Side-chain edits in a minibinder against a DUF559 protein

The target is a DUF559 domain-containing protein from Alphaproteobacteria, and the sequence used may be a single domain of it. Its binding site spans helices, strands and loops, with arginines and histidines beside a hydrophobic patch.

Target sequence: MSPSAVAPRLISQARRLRRSMTEGEKRLWTELREFRRLYGIHVRKQVPLGPYIADFAIHSARLVLEVDGEHHFTPVGMEKDTRRDKWLEKAGYKVIRFNTGELADGLDGCIERILRELRLMD

Starting binder, 64 residues: MSELVRFLWSILDELDRKIEALPETEEGEREMRAYDRMIDGVVQLLFAVIAEEDRQRQNQNQNQ

This is the structural model for those sequences.
Amino acid sequence: MSPSAVAPRLISQARRLRRSMTEGEKRLWTELREFRRLYGIHVRKQVPLGPYIADFAIHSARLVLEVDGEHHFTPVGMEKDTRRDKWLEKAGYKVIRFNTGELADGLDGCIERILRELRLMD
Amino acid sequence: MSELVRFLWSILDELDRKIEALPETEEGEREMRAYDRMIDGVVQLLFAVIAEEDRQRQNQNQNQ
């Protein structure tokens, strides 16, 4: 039995450094982390892509997967999204976005959309 | 898309193929992390090349 050998403060610091995922990101990652075993597709999380950090990326398919946060629905957030997408497209990456409602209510549909983009599903 | 960008993509594709071939063992996981580091470097180079080519294109537009 190994309770945390690290003091509570150090645990909190580690959590801050590793940025906790939102519930939507956790739901999506639970499925995505199996893609290597199931399909031979390596999915990476918190991926640096030039000046940006993507929630998830699949380099073999040039695909970025983003989970929309609250800031994406502001005029500033929407403009930043447009600028990021154009820059990523110059490097050959396509961006697919999911809002938290889609992930909460229709995760299977979200996964099917990703698999279709990967040409693993019709 | 420039020839250099296409070449960097080919390197990314090769590194991904090596990860795909790794066994699901502790040794395979270690090798996968090494390839992930290499992929990170190639991706950073790719975006640096894209940024430089974009700057050059912008300079040409301003000269018109």
């Amino acid at each position: 039995m190994s309770p945390s050998a690290v003091a509570p403060r150090l645990i909190s610091q580690a959590r801050r450094l590793r940025r906790s995922m939102t519930e939507g990101e956790k739901r999506l990652w639970t499925e995505l982390r199996e893609f290597r075993r199931l399909y031979g597709i390596h999915v990476r999380k918190q991926v640096p892509l030039g000046p940006y950090i993507a929630d998830f990326a699949i380099h073999s398919a040039r695909l970025v997967l983003e989970v929309d946060g609250e800031h994406h629905f502001t005029p500033v957030g929407m403009e930043k999204d447009t600028r990021r997408d154009k820059w990523l497209e110059k490097a050959g990456y396509k961006v697919i976005r999911f809002n938290t409602g889609e992930l909460a209510d229709g995760l299977d549909g979200c996964i099917e959309r990703i698999l279709r983009e990967l040409r693993l599903m019709d | 898309m420039s020839e250099l960008v296409r070449f960097l993509w080919s390197i990314l594709d090769e590194l991904d193929r090596k990860i795909e071939a790794l066994p699901e063992t502790e040794e395979g996981e270690r090798e996968m992390r090494a390839y992930d580091r290499m992929i990170d470097g190639v991706v950073q180079l790719l975006f640096a090349v894209i940024a430089e080519e974009d700057r050059q294109r912008q300079n040409q537009n301003q000269n018109q």

The binder's first helix sets Trp9 and Asp13 against target Arg62. Its second helix runs past target His42, Arg44 and His59 to the patch around target Trp87. All structures here are computed, and each effect reflects how a prediction rates the interface, with nothing measured. Each mutant is made from the running best and compared with it.

1. F47L changes Phe47 of the second helix, which rests against target Leu49, Gly50, Trp87, Leu88, Ala91 and Tyr93. The modelled interaction gets weaker, so Phe47 stays. Leucine reaches only Leu49 and Trp87, and is probably too small to fill the patch.

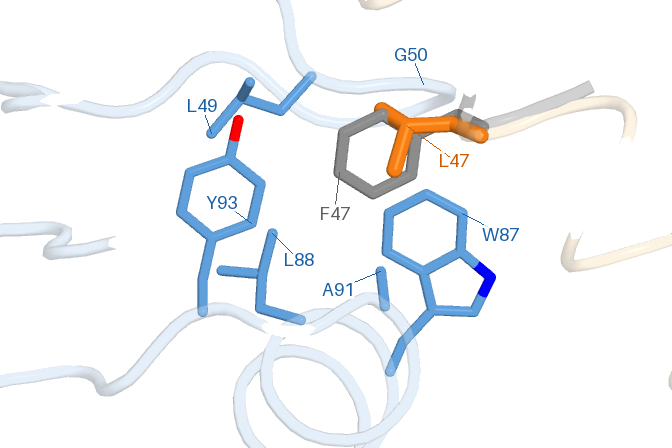
F47L, with the old side chain gray, the new one orange, and target Leu49, Gly50, Trp87, Leu88, Ala91 and Tyr93 blue. Throughout, dashed lines are the polar contacts of just the one model drawn; the description keeps to bonds found in a majority of the models.

2. I50Y replaces Ile50, one turn along, which touches target Trp87, Lys90 and Ala91. Predicted affinity is lower, and the edit is dropped. Tyrosine keeps Trp87 and Ala91 but loses Lys90, suggesting that a compact aliphatic group fits better.

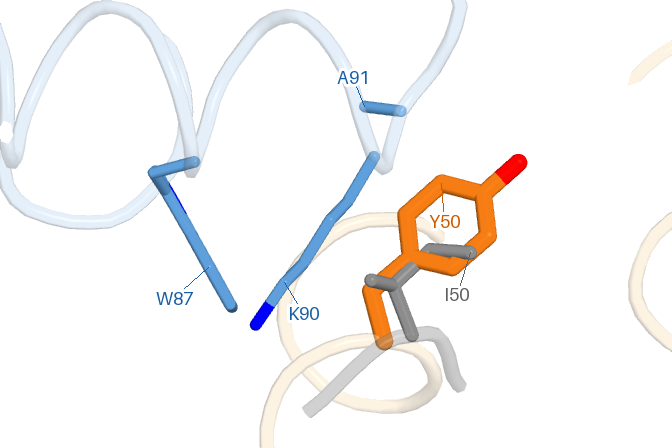
I50Y beside target Trp87, Lys90 and Ala91.

3. L12Y alters Leu12 of the first helix, which has no consistent target contact. The mutant is predicted to bind far more weakly and is set aside. It cannot be placed reliably on the target, so contacts offer no explanation; the ring may be too bulky here.

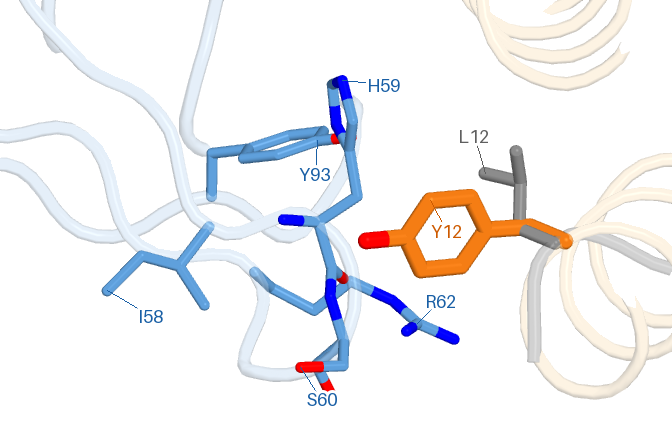
L12Y laid onto the earlier design's pose, near target His59, Arg62 and Tyr93.

4. D16E lengthens Asp16, a first-helix residue hydrogen-bonded to the backbone of target Ser60. The modelled interaction gets stronger, making this the running best. Glu16 lies against Ser60 and takes over the salt bridge to target Arg44 from binder Asp40. Its extra reach may be what helps in this setting.

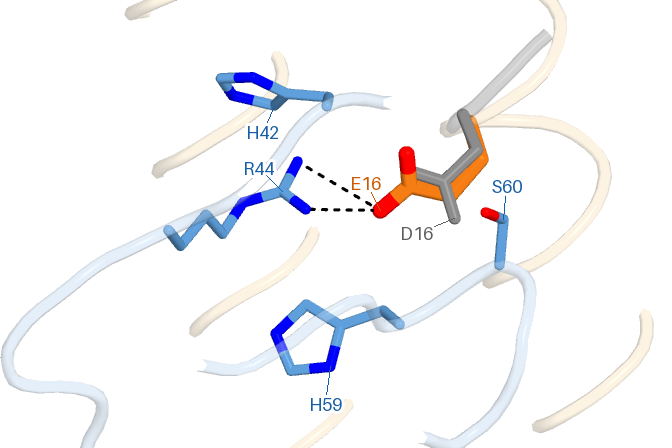
D16E with target His42, Arg44, His59 and Ser60.

5. D36L replaces Asp36 of the second helix, which hydrogen-bonds to target His42 and pairs with target Arg44. The edit is predicted to destabilize the complex and is not kept. Leucine touches both without polar bonds, and Arg44 switches from binder Glu16 back to Asp40. A nonpolar group probably suits these neighbours poorly.

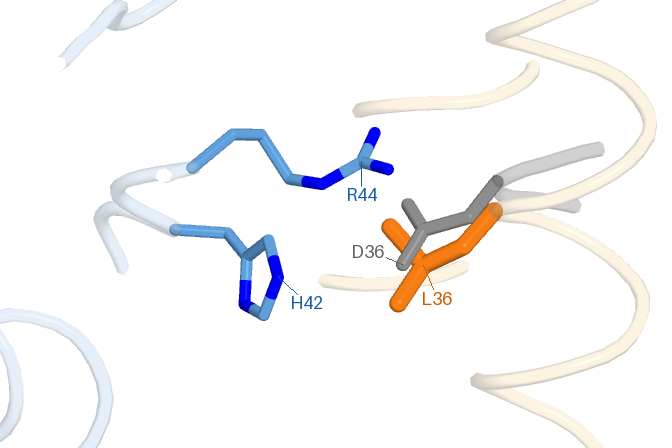
D36L beside target His42 and Arg44.

6. E20V changes Glu20 of the first helix, which only grazes target Gly40. Predicted affinity is much higher, and the mutant becomes the running best. Valine settles against Gly40, while binder Asp40 meets target Pro48 and replaces Glu16 in the salt bridge with target Arg44. Glycine leaves the backbone exposed, and a small hydrophobic group plausibly covers it better than a carboxylate.

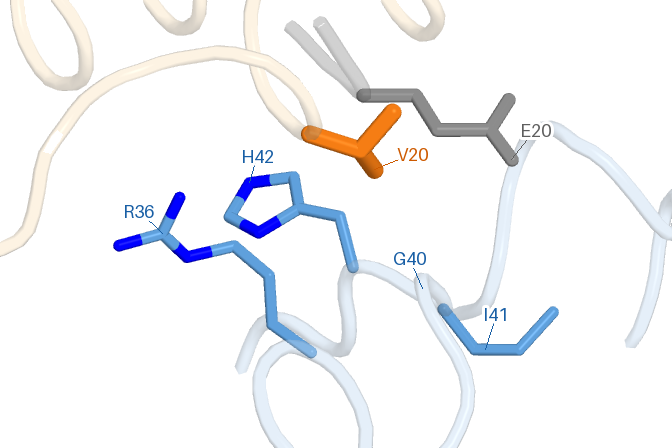
E20V with target Arg36, Gly40, Ile41 and His42.

7. E16D shortens Glu16, now in contact with target His42, His59 and Ser60. Predicted affinity is about the same, and Glu16 remains. Aspartate merely brushes His42 and Ser60. Length may matter less now that this position no longer pairs with target Arg44.

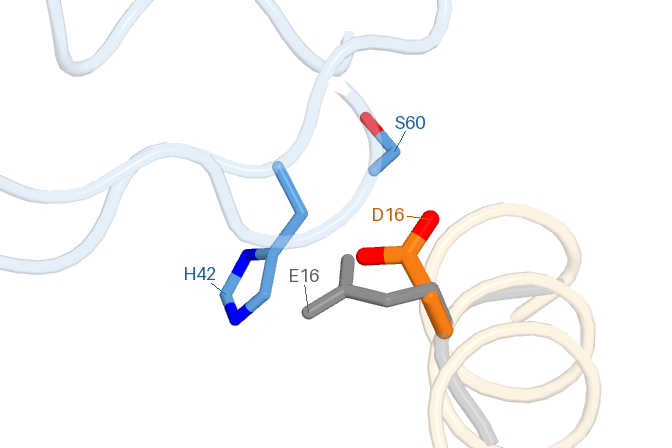
E16D near target His42 and Ser60, with the old binder laid onto the new pose.

8. D36N removes the charge from Asp36, the partner of target His42 and Arg44. The modelled interaction holds steady, and Asp36 stays. Asparagine touches Arg44 but makes neither the salt bridge nor the hydrogen bond. Set beside leucine, this suggests that polarity matters more than either bond.

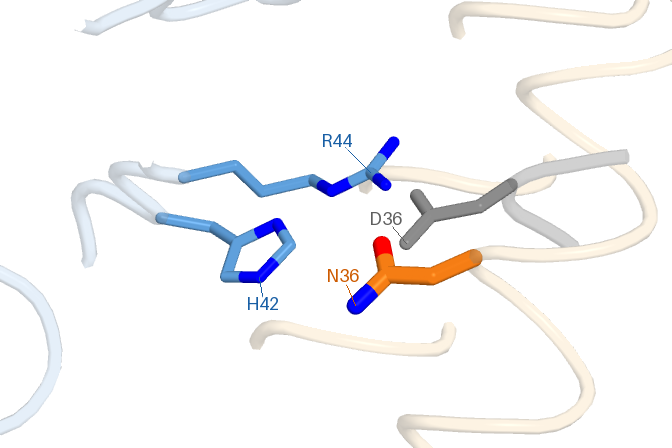
D36N next to target His42 and Arg44.

9. D36E extends the same Asp36, bonded to target His42 and Arg44, by one carbon. The mutant is expected to bind about equally well and is not adopted. Glutamate preserves both bonds, so the site apparently has room for a longer acid.

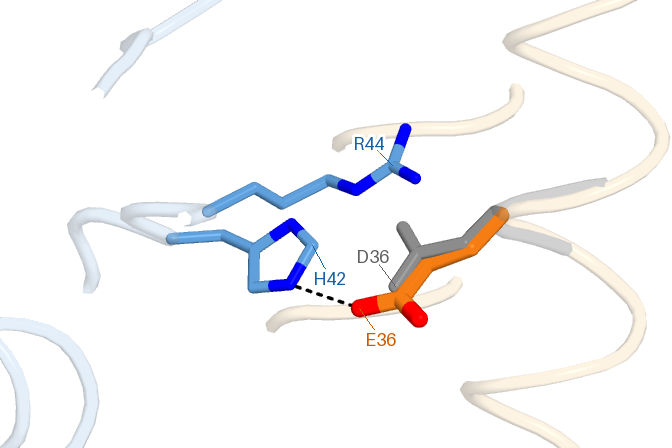
D36E with target His42 and Arg44.

10. D54Q neutralizes Asp54, which forms a salt bridge with target Lys90 late in the second helix. The result is expected to be a weaker binder, so Asp54 is retained. Glutamine hardly reaches Lys90, and binder Trp9 loses its contacts with target Ala91. Giving up the ion pair with no local replacement is the likely cost.

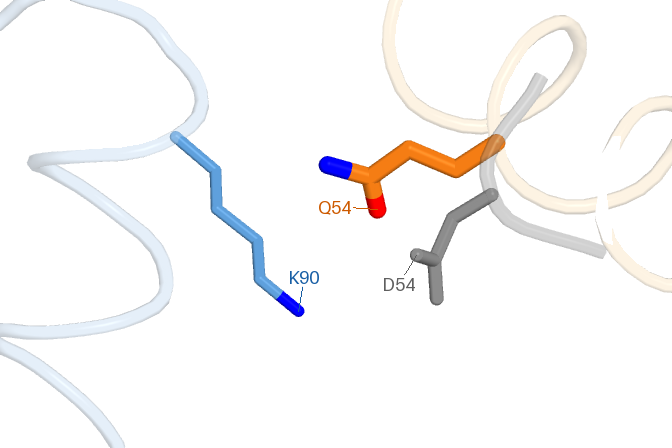
D54Q beside target Lys90.

11. E24Y changes Glu24, a loop residue in marginal contact with target Arg36 and Arg37. Predicted affinity hardly moves, and the running best stands. Tyrosine lies against both arginines, but the added contact brings no evident benefit.

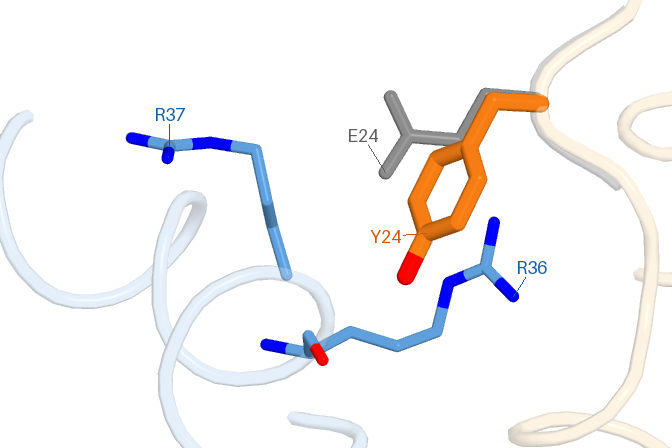
E24Y near target Arg36 and Arg37.

12. E24Q puts an amide on the same Glu24, at the fringe of target Arg36 and Arg37. The modelled interaction is essentially unchanged, and Glu24 stays. Glutamine skims the arginines just as lightly, so the charge seems to contribute little.

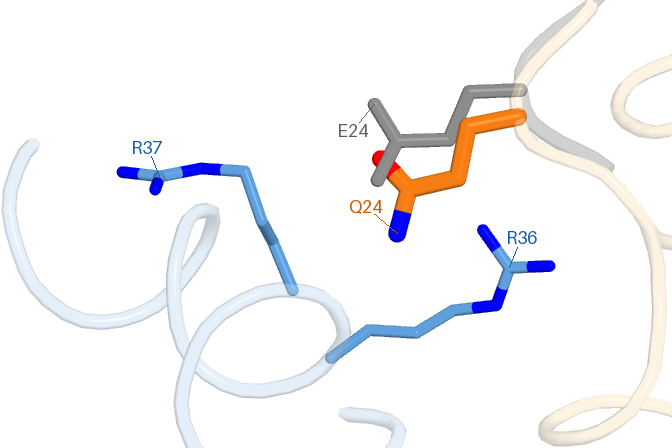
E24Q near target Arg36 and Arg37.

13. L12I reshapes Leu12, which in the running best touches target His59. This mutant is predicted to bind more tightly and is carried forward. Isoleucine keeps that contact, while binder Trp9 gains target His59 and Tyr93, and binder Phe47 regains Tyr93, a contact lost with E20V. The benefit may be indirect, through better seating of these aromatic residues.

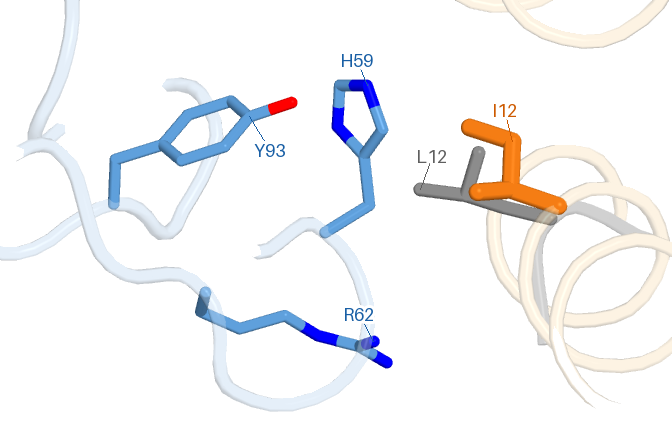
L12I with target His59, Arg62 and Tyr93.

14. D36Q replaces Asp36, still bonded to target His42 and Arg44. Predicted affinity stays level, and the edit is left out. Glutamine loses the salt bridge but keeps the hydrogen bond to His42, and binder Glu16 adds another. Again, a neutral polar group appears sufficient.

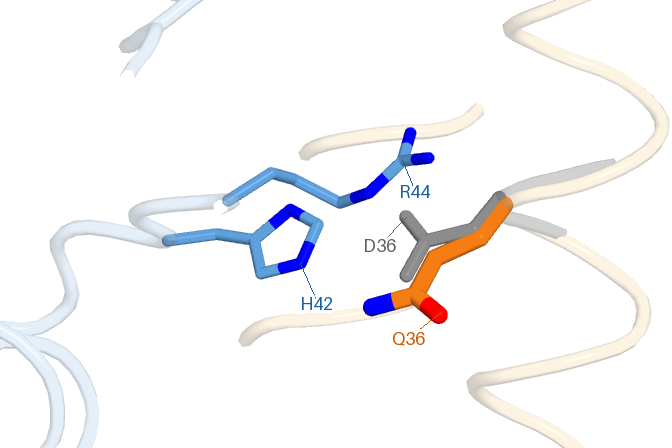
D36Q beside target His42 and Arg44.

15. Q44Y changes the binder's Gln44, which lies against target Gly50 and hydrogen-bonds to its backbone. The complex is predicted to be about as stable, and Gln44 remains. Tyrosine finds no lasting contact, implying that the glutamine's bond is dispensable.

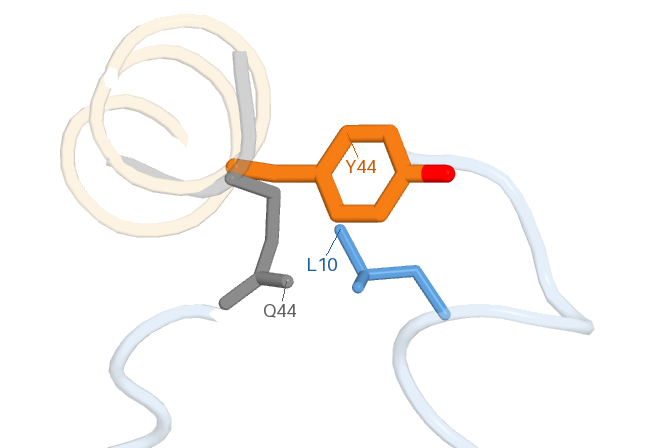
Q44Y with target Leu10, the old binder laid onto the new pose.

16. E16D is now made alongside Ile12, where Glu16 touches target His42 and His59. There is little change in predicted affinity, so Glu16 is kept. Aspartate makes only glancing contact with target His42 and Ser60, supporting the idea that length matters little once binder Val20 is present.

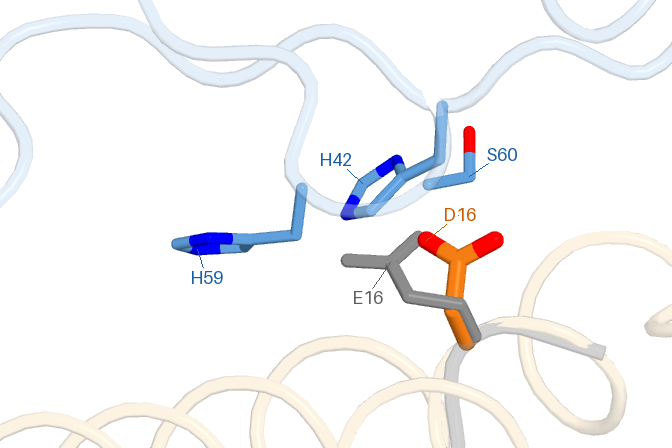
E16D with target His42, His59 and Ser60.

17. F47Y adds a hydroxyl to Phe47, which sits among target Leu49, Gly50, Trp87, Leu88, Ala91 and Tyr93. The modelled interaction is about as strong, and Phe47 stays. Tyrosine touches target Gly50, Pro51 and Trp87. Since leucine also sheds contacts yet fares worse, an aromatic ring may matter more than its exact neighbours.

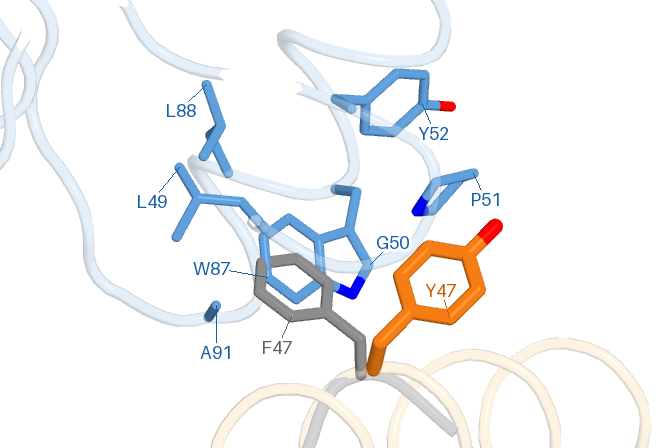
F47Y among target Leu49, Gly50, Pro51, Tyr52, Trp87, Leu88 and Ala91.

18. D54W replaces Asp54, the salt-bridge partner of target Lys90. The mutant is predicted to bind about as tightly and is not taken forward. Tryptophan rests on target Trp87 and Lys90. This packing probably makes up for the lost ion pair in a way that glutamine cannot.

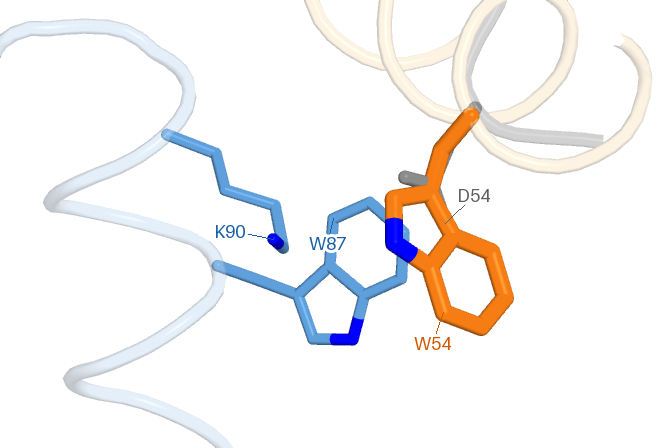
D54W beside target Trp87 and Lys90.

The best design overall is L12I/D16E/E20V, which has a confidently modelled interface and much higher predicted affinity than the start.

Final sequence: MSELVRFLWSIIDELERKIVALPETEEGEREMRAYDRMIDGVVQLLFAVIAEEDRQRQNQNQNQ

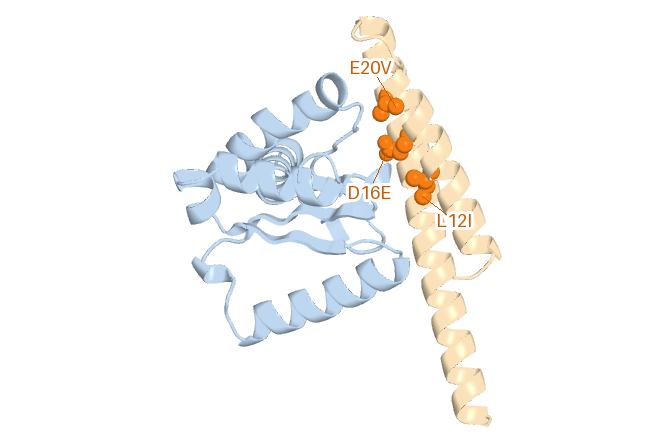
The final complex, with the target pale blue, the binder pale orange and the L12I/D16E/E20V side chains as orange spheres.

On the binder's first helix, the predictions favor compact, branched hydrophobic residues: valine at 20 against target Gly40, which gives the largest gain, and isoleucine at 12 against target His59. With Val20 present, either acid serves at 16. Binder Trp9 and Asp13 contact target Arg62, though no edit tests them.

On the second helix, they favor an aromatic ring at 47 and isoleucine at 50 for the patch around target Trp87. Position 36 prefers a polar group, acidic or neutral, facing target His42 and Arg44. Position 54 does best when it engages target Lys90, by a salt bridge or by broad packing. Binder positions 24 and 44 tolerate the edits tried. The predictions argue against tyrosine at 12 above all, and also against glutamate at 20, tyrosine at 50, leucine at 36 or 47, and glutamine at 54.